Designing a minibinder against a phage tail protein

The target is a phage tail protein.

Target sequence: MGKIPQGILGSLSGKVGSIIGGSWKGIDYIRIKPASVANPRTEGQVNQRNKFTITLEYLQATKDFIKIGYKSFATKKTEFNAAMSYVLNNAVGGVAPNFTIDYSLALLSRGGLSGVLNGTTDLTNAGQVSFGWGDNSAEGNANATDKAMVLVYNPSKKESISILDGADRTVGSQVVTIPGTYAGDAVELFMAFVSADGTQVSNSVYLGSGTAA

Starting binder: SEEERRARDMRQQDEVIGYAEEYWNLSFDPNTTAESYLALIQKVARLRGRVKNQELKENADFAMAKIRRAREAAQ

Predicted structure:
Amino acid sequence: MGKIPQGILGSLSGKVGSIIGGSWKGIDYIRIKPASVANPRTEGQVNQRNKFTITLEYLQATKDFIKIGYKSFATKKTEFNAAMSYVLNNAVGGVAPNFTIDYSLALLSRGGLSGVLNGTTDLTNAGQVSFGWGDNSAEGNANATDKAMVLVYNPSKKESISILDGADRTVGSQVVTIPGTYAGDAVELFMAFVSADGTQVSNSVYLGSGTAA
Amino acid sequence: SEEERRARDMRQQDEVIGYAEEYWNLSFDPNTTAESYLALIQKVARLRGRVKNQELKENADFAMAKIRRAREAAQ
């Protein structure tokens, strides 16, 4: 998915819908190019059993989010490298050959900005995921104008949909349009905040899994 | 010492991760060739030869296997 950036898609409103971070007419073949799509049966057997590989797939699929979420850790290494090191060392569980990512520990964002209060998700409407949260803008270093960052990770397709400059903290909700091809897939749901000037981020929070409708 | 060993292992893990990121960038670069992947395989192999930690050797081996498959597909 070379340069079909989440940024093009991360700013889309729910009205346009459907372009994933690798959109339609030119985008879906991006996921075909990496070796991970070659022989899925052989690739899955060889690579599913390695902590490194499962972490790489997760962070490659979420790279636009971690580019913001790990900015403060990218002084001697890239945001991707910092996130990979963190998740690999802290959020991979299980034993060979059945390693898994513990999404509650697999932070996509790390920082000191006040985080998400009482995050919720709703997947009942086809083609979308709704995120909700409480307004904690009067607490800590939270600001009313902090922007929601929301992400829907699809592990079976190894891709994500995100909004990286979403609704203000005080608004309390954000809807994400997801591709119709996600229907029936398990998805993993994440949220964080970034300050309006982009200089501070919160830790991300894992809001659980659901089935896309 | 143990602290020195841990620090070395962390640096070497960062190197393995950096090569994985380089693979990712190559896979989306339209100028990438089979030779591009071969050069990356050689970098990972040199790192693997310096690594004493067994888990890091395995990570390097898995990275090389992925890169070899990408090279085969690019030929």

All structures here are computed rather than measured, so read every effect on binding as a prediction.

Q: Up, down or flat: where does predicted binding go after E21P?

A: Down, by a lot. In the starting design, Glu21 on the binder's first helix hydrogen bonds to the target's Thr78 and rests against Thr78 and Phe80. The variant has no reliable modeled pose, so the cause has to be inferred. Proline cannot make that hydrogen bond, and it also lacks the backbone NH that a helix relies on, so it may distort the helix itself.

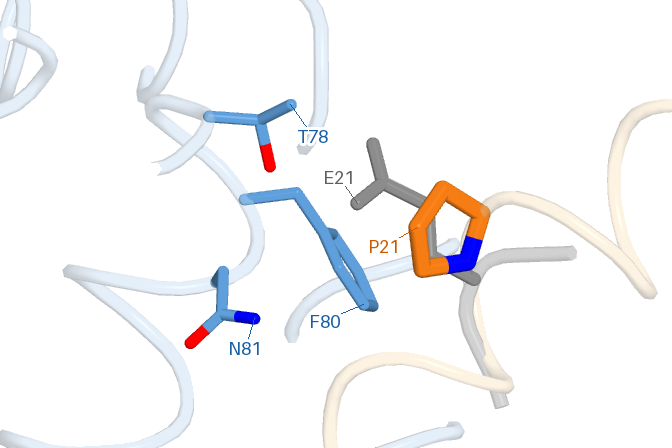
E21P laid onto the earlier pose, with the old side chain in gray, the new one in orange and the target's Thr78, Phe80 and Asn81 in blue. Dashes in these pictures mark polar contacts in a single prediction; the discussion ignores those that don't recur across predictions.

Q: Would the N59W variant be expected to bind less well than the best design so far?

A: Yes, less well. Asn59, on the binder's third helix, hydrogen bonds to the target's Asn50 and touches Phe52. With tryptophan there, the binder cannot be placed with confidence. The large ring is probably a poor substitute for a small amide with a polar partner close by.

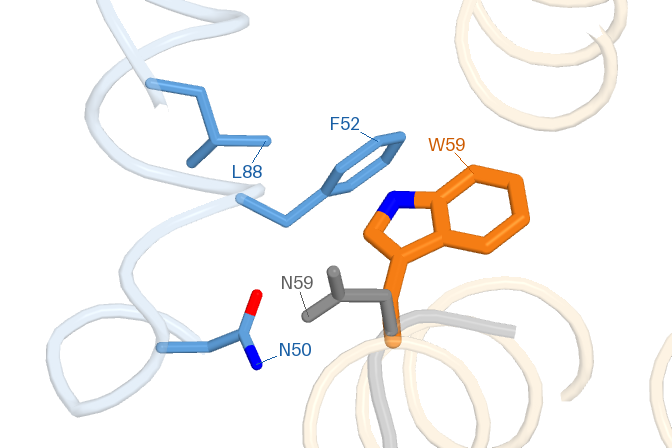
N59W laid onto the earlier pose, beside the target's Asn50, Phe52 and Leu88.

Q: I need a binder at least as good as the best design so far. Is F28H predicted to clear that bar?

A: Yes, it roughly matches it, though the replacement is not kept. Phe28, on the binder's first helix, lies against the target's Pro34. The histidine variant adopts a different pose, in which His28 has no consistent partner. This suggests that the Pro34 contact contributes little.

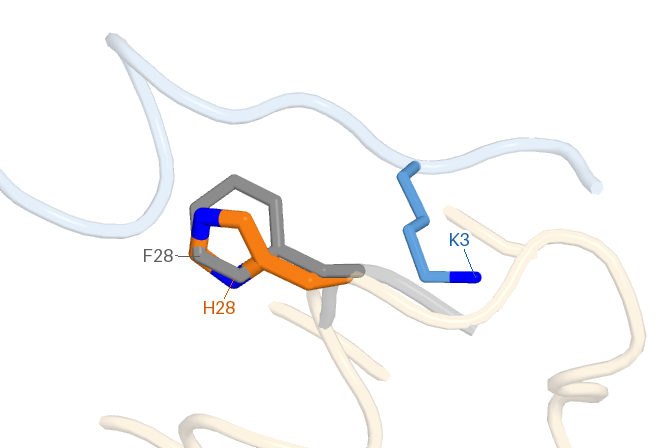
F28H near the target's Lys3, with the old binder laid onto the new pose.

Q: Should R69H go into an affinity-maturation round?

A: It is optional, since predicted binding seems unaffected. Arg69, on the binder's third helix, only grazes the target's Ala35, Thr42 and Glu43. In a shifted pose, histidine leans on the target's Lys33 instead. This looks like an even trade of minor contacts, and Arg69 stays.

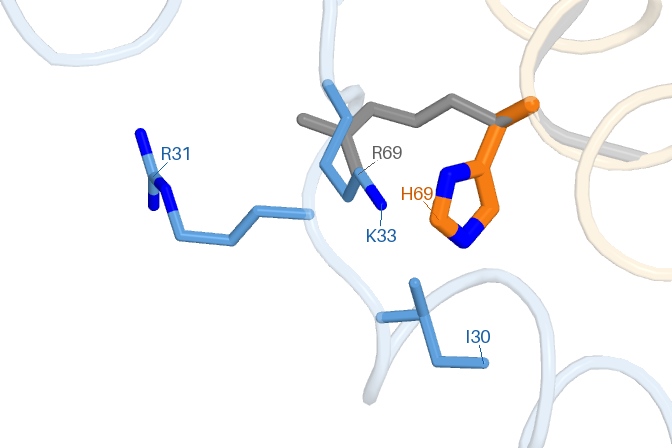
R69H near the target's Ile30, Arg31 and Lys33, with the old binder laid onto the new pose.

Q: After I17L, is predicted binding up, down or flat?

A: Down. Ile17, on the binder's first helix, nestles against the target's Asn81, Met84 and Ser85. Leucine has the same atoms but branches one carbon farther from the backbone. The variant gives no dependable pose to inspect, but the result suggests that this patch responds to shape as well as hydrophobicity.

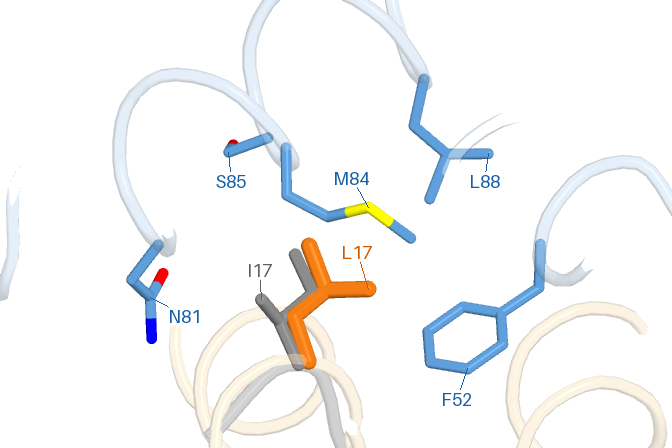
I17L laid onto the earlier pose, among the target's Phe52, Asn81, Met84, Ser85 and Leu88.

Q: Is the N59V variant predicted to bind less well than the best design so far?

A: Yes, less well. Valine is close to asparagine in size, but its side chain cannot hydrogen bond to the target's Asn50 as the binder's Asn59 does. Its own contacts are unknown because the pose is uncertain. Still, excess bulk alone seems unlikely to explain the losses at this position.

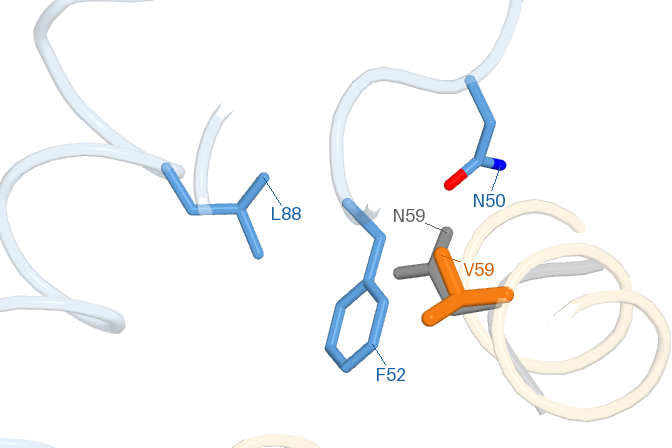
N59V laid onto the earlier pose, beside the target's Asn50, Phe52 and Leu88.

Q: The bar is predicted binding at least equal to the best design so far. Does N59M clear it?

A: No, it falls short. Methionine is flexible and could in principle settle against the target's Phe52, yet no trustworthy pose emerges. Large, small and flexible hydrophobic side chains all do worse than the binder's Asn59, which points to its hydrogen bond with the target's Asn50 as the likely missing piece. The starting design remains the best so far.

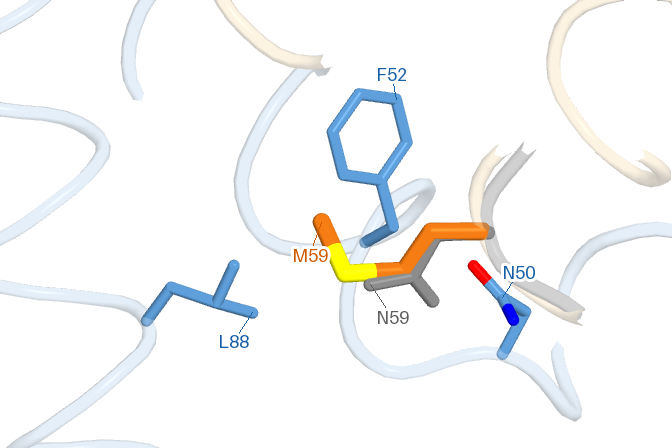
N59M laid onto the earlier pose, beside the target's Asn50, Phe52 and Leu88.

Q: Does A63F belong in an affinity-maturation round?

A: Yes, it is predicted to boost binding greatly, and it is carried forward. Ala63, on the binder's third helix, makes no lasting contact with the target. Phenylalanine reaches the target's Phe52 and Leu56, and covering those hydrophobic side chains plausibly drives the gain.

The pose also shifts, bringing the binder's Tyr23, Phe62 and Lys66 against the target's Leu56, Arg49 and Thr53, respectively. A backbone hydrogen bond between the binder's Asp14 and the target's Asn81 is lost, apparently an affordable cost.

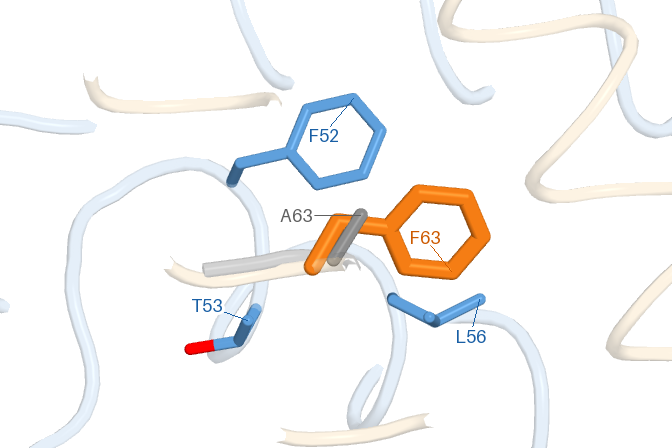
A63F beside the target's Phe52, Thr53 and Leu56, with the old binder laid onto the new pose.

Q: Up, down or flat: what does V16L do to computed binding?

A: Up, by a wide margin, making this the best design so far. Position 16 on the binder's first helix touches the target's Phe52 as either valine or leucine. Leucine reaches farther and is more at home in a helix, so it may cover the ring more snugly. As the pose adjusts, the binder's Ile17 also meets the target's Phe52, and the binder's Phe62 picks up the target's Asn47.

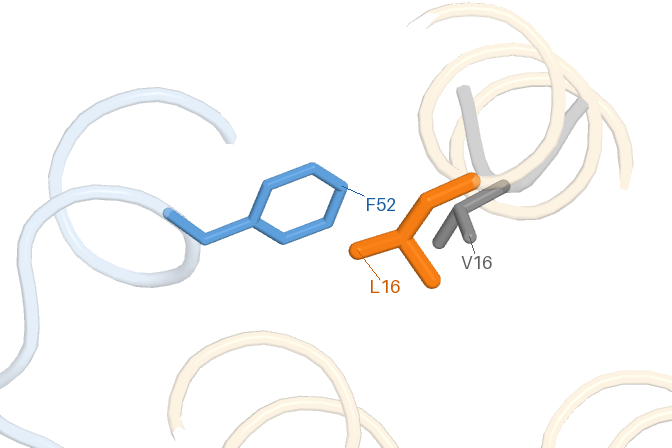
V16L beside the target's Phe52.

Q: Would L16F leave the binder with weaker predicted binding than the best design so far?

A: Yes, weaker, so Leu16 stays. Phenylalanine still touches the target's Phe52, but the pose moves. The binder's Ile17 parts from that ring, and its Ala20 parts from the target's Leu56. With leucine ahead of both valine and phenylalanine, the site seems to have a preferred size, beyond which a side chain may push its neighbors off the surface.

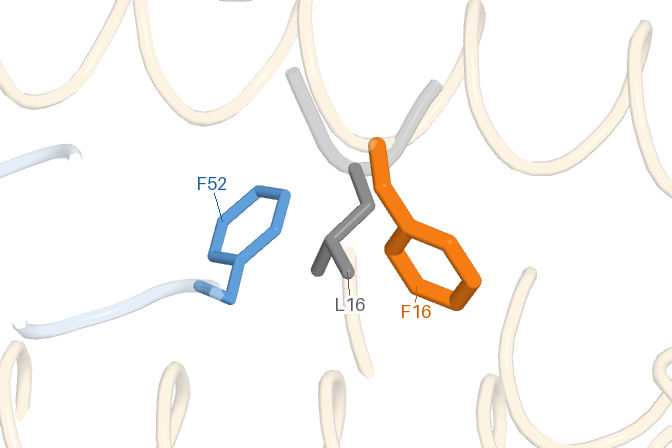
L16F beside the target's Phe52.

Q: I want to at least match the best design so far. Does the W24V variant manage that in the predictions?

A: Yes, and it surpasses it, so the replacement is kept. Trp24, on the binder's first helix, lies against the target's Gln60, Lys63 and Phe80. Valine retains Gln60 and Phe80 while giving up Lys63. In the shifted pose, the binder's Ala20 and Phe28 reach the target's Met84 and Gln60, respectively, while the binder's Gln13 leaves the target's Leu88. One reading is that the smaller side chain lets this stretch of helix seat more comfortably.

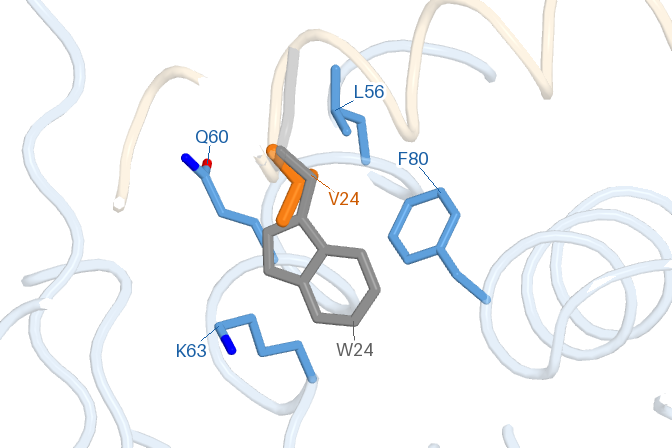
W24V among the target's Leu56, Gln60, Lys63 and Phe80, with the old binder laid onto the new pose.

Q: Should F28E be included in an affinity-maturation round?

A: It is optional: modeled binding is about the same, and Phe28 stays. The binder's Phe28 now contacts the target's Ile32, Gln60 and Lys63. Glutamate keeps only Lys63, but forms a salt bridge with it. The pose shifts too, returning the binder's Gln13 to the target's Leu88 and separating the binder's Ala20 from the target's Met84. The charge pair may roughly repay the lost packing.

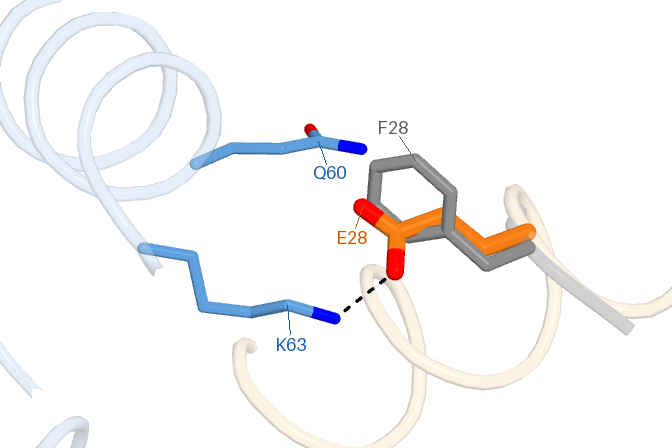
F28E beside the target's Gln60 and Lys63, with the old binder laid onto the new pose.

Q: Is predicted binding up, down or flat after F62A?

A: Flat, and the replacement is not adopted. Phe62, on the binder's third helix, spreads across the target's Gln48, Arg49 and Asn50, whereas alanine touches only Asn50. The binder's Ala20 also loses the target's Met84. The ring may earn little because its partners are polar, unlike the hydrophobic ones beneath the binder's neighboring Phe63.

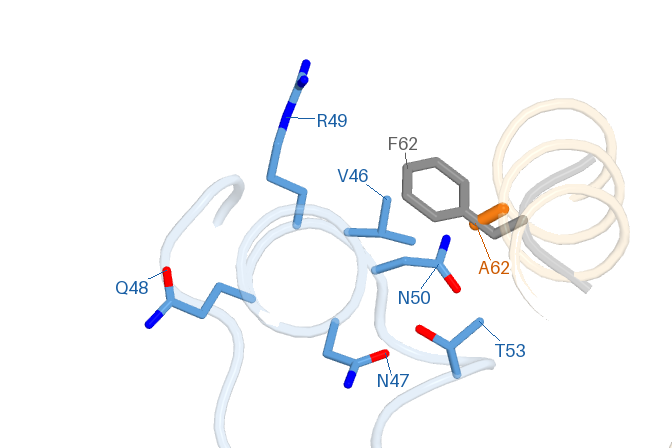
F62A beside the target's Val46, Asn47, Gln48, Arg49, Asn50 and Thr53.

Q: Is the E21I variant expected to bind less well than the best design so far?

A: Yes, less well, so Glu21 stays. Isoleucine touches the target's Phe80 and Asn81, but lacks glutamate's hydrogen bond and packing with Thr78. As the pose shifts, the binder's Ala20 loses the target's Met84, and the binder's Phe62 trades the target's Gln48 for Val46. Neither isoleucine nor proline can supply the hydrogen bond, which may explain why both fall behind, with helix disruption a likely extra cost for proline.

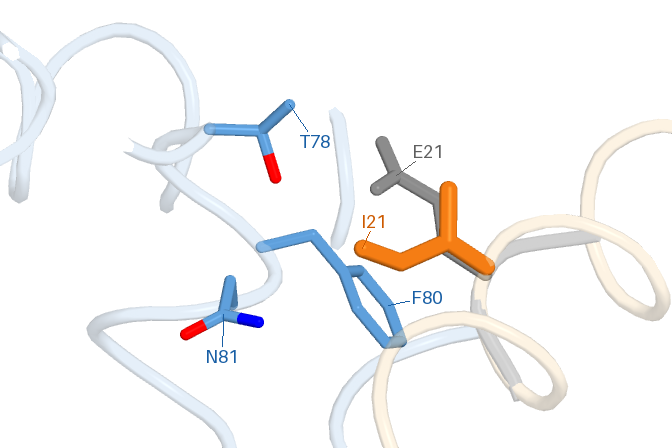
E21I beside the target's Thr78, Phe80 and Asn81, with the old binder laid onto the new pose.

Q: I need predicted binding no worse than the best design so far. Does T32R meet that standard?

A: Yes, it about matches it, but is not carried forward. Thr32 sits in a binder loop with no regular target contact, and the longer arginine reaches the target's Ala35. The binder's Arg69 also gains a backbone-to-backbone hydrogen bond with the target's Ala38, and the binder's Ala73 meets the target's Val37, while the binder's Ala20 loses the target's Leu56. The contacts do not clearly explain why these additions bring no net benefit.

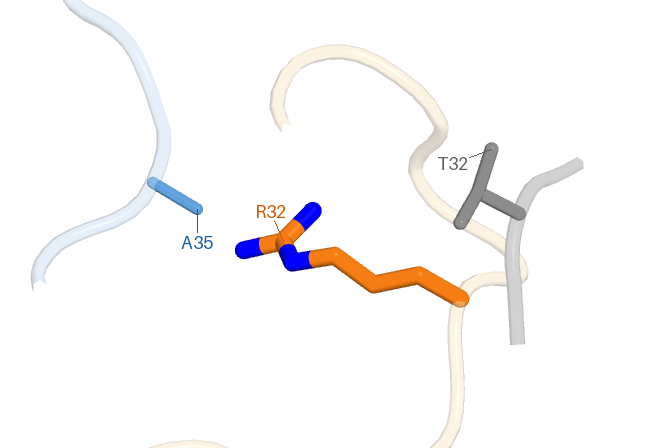
T32R beside the target's Ala35.

The best design overall combines V16L, W24V and A63F, and is predicted to bind far better than the starting design.

Final binder: SEEERRARDMRQQDELIGYAEEYVNLSFDPNTTAESYLALIQKVARLRGRVKNQELKENADFFMAKIRRAREAAQ

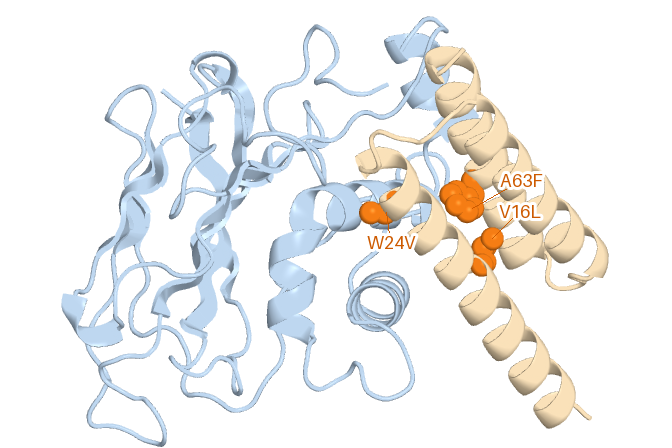
The final complex, with the target in pale blue, the binder in pale orange and the side chains changed by V16L, W24V and A63F as orange spheres.

The final interface is modeled with confidence, and the predictions favor a binder that covers the target's Phe52 and Leu56 from both its first and third helices. That means a large hydrophobic side chain, phenylalanine, at binder position 63 and a medium one, leucine, at 16, with Ala20 and Tyr23 alongside. Elsewhere on the binder's first helix, they favor isoleucine over leucine at 17, facing the target's Asn81, Met84 and Ser85, and compact valine over tryptophan at 24, facing the target's Gln60 and Phe80.

Around this hydrophobic center, the predictions favor keeping polar partners: the binder's Glu21 for the target's Thr78, and the binder's Asn59 for the target's Asn50. The final model also has a hydrogen bond from the binder's Ser27 to the target's Gln60, and salt bridges from the binder's Glu55 and Lys66 to the target's Lys51 and Glu57, respectively, though no variant tests their worth. Binder positions 28, 32, 62 and 69 tolerate the replacements tried, with little change in predicted binding.

What the predictions advise against in the binder is proline within the first helix, an aromatic ring in place of Leu16, and hydrophobic side chains in place of the hydrogen-bonding Glu21 and Asn59.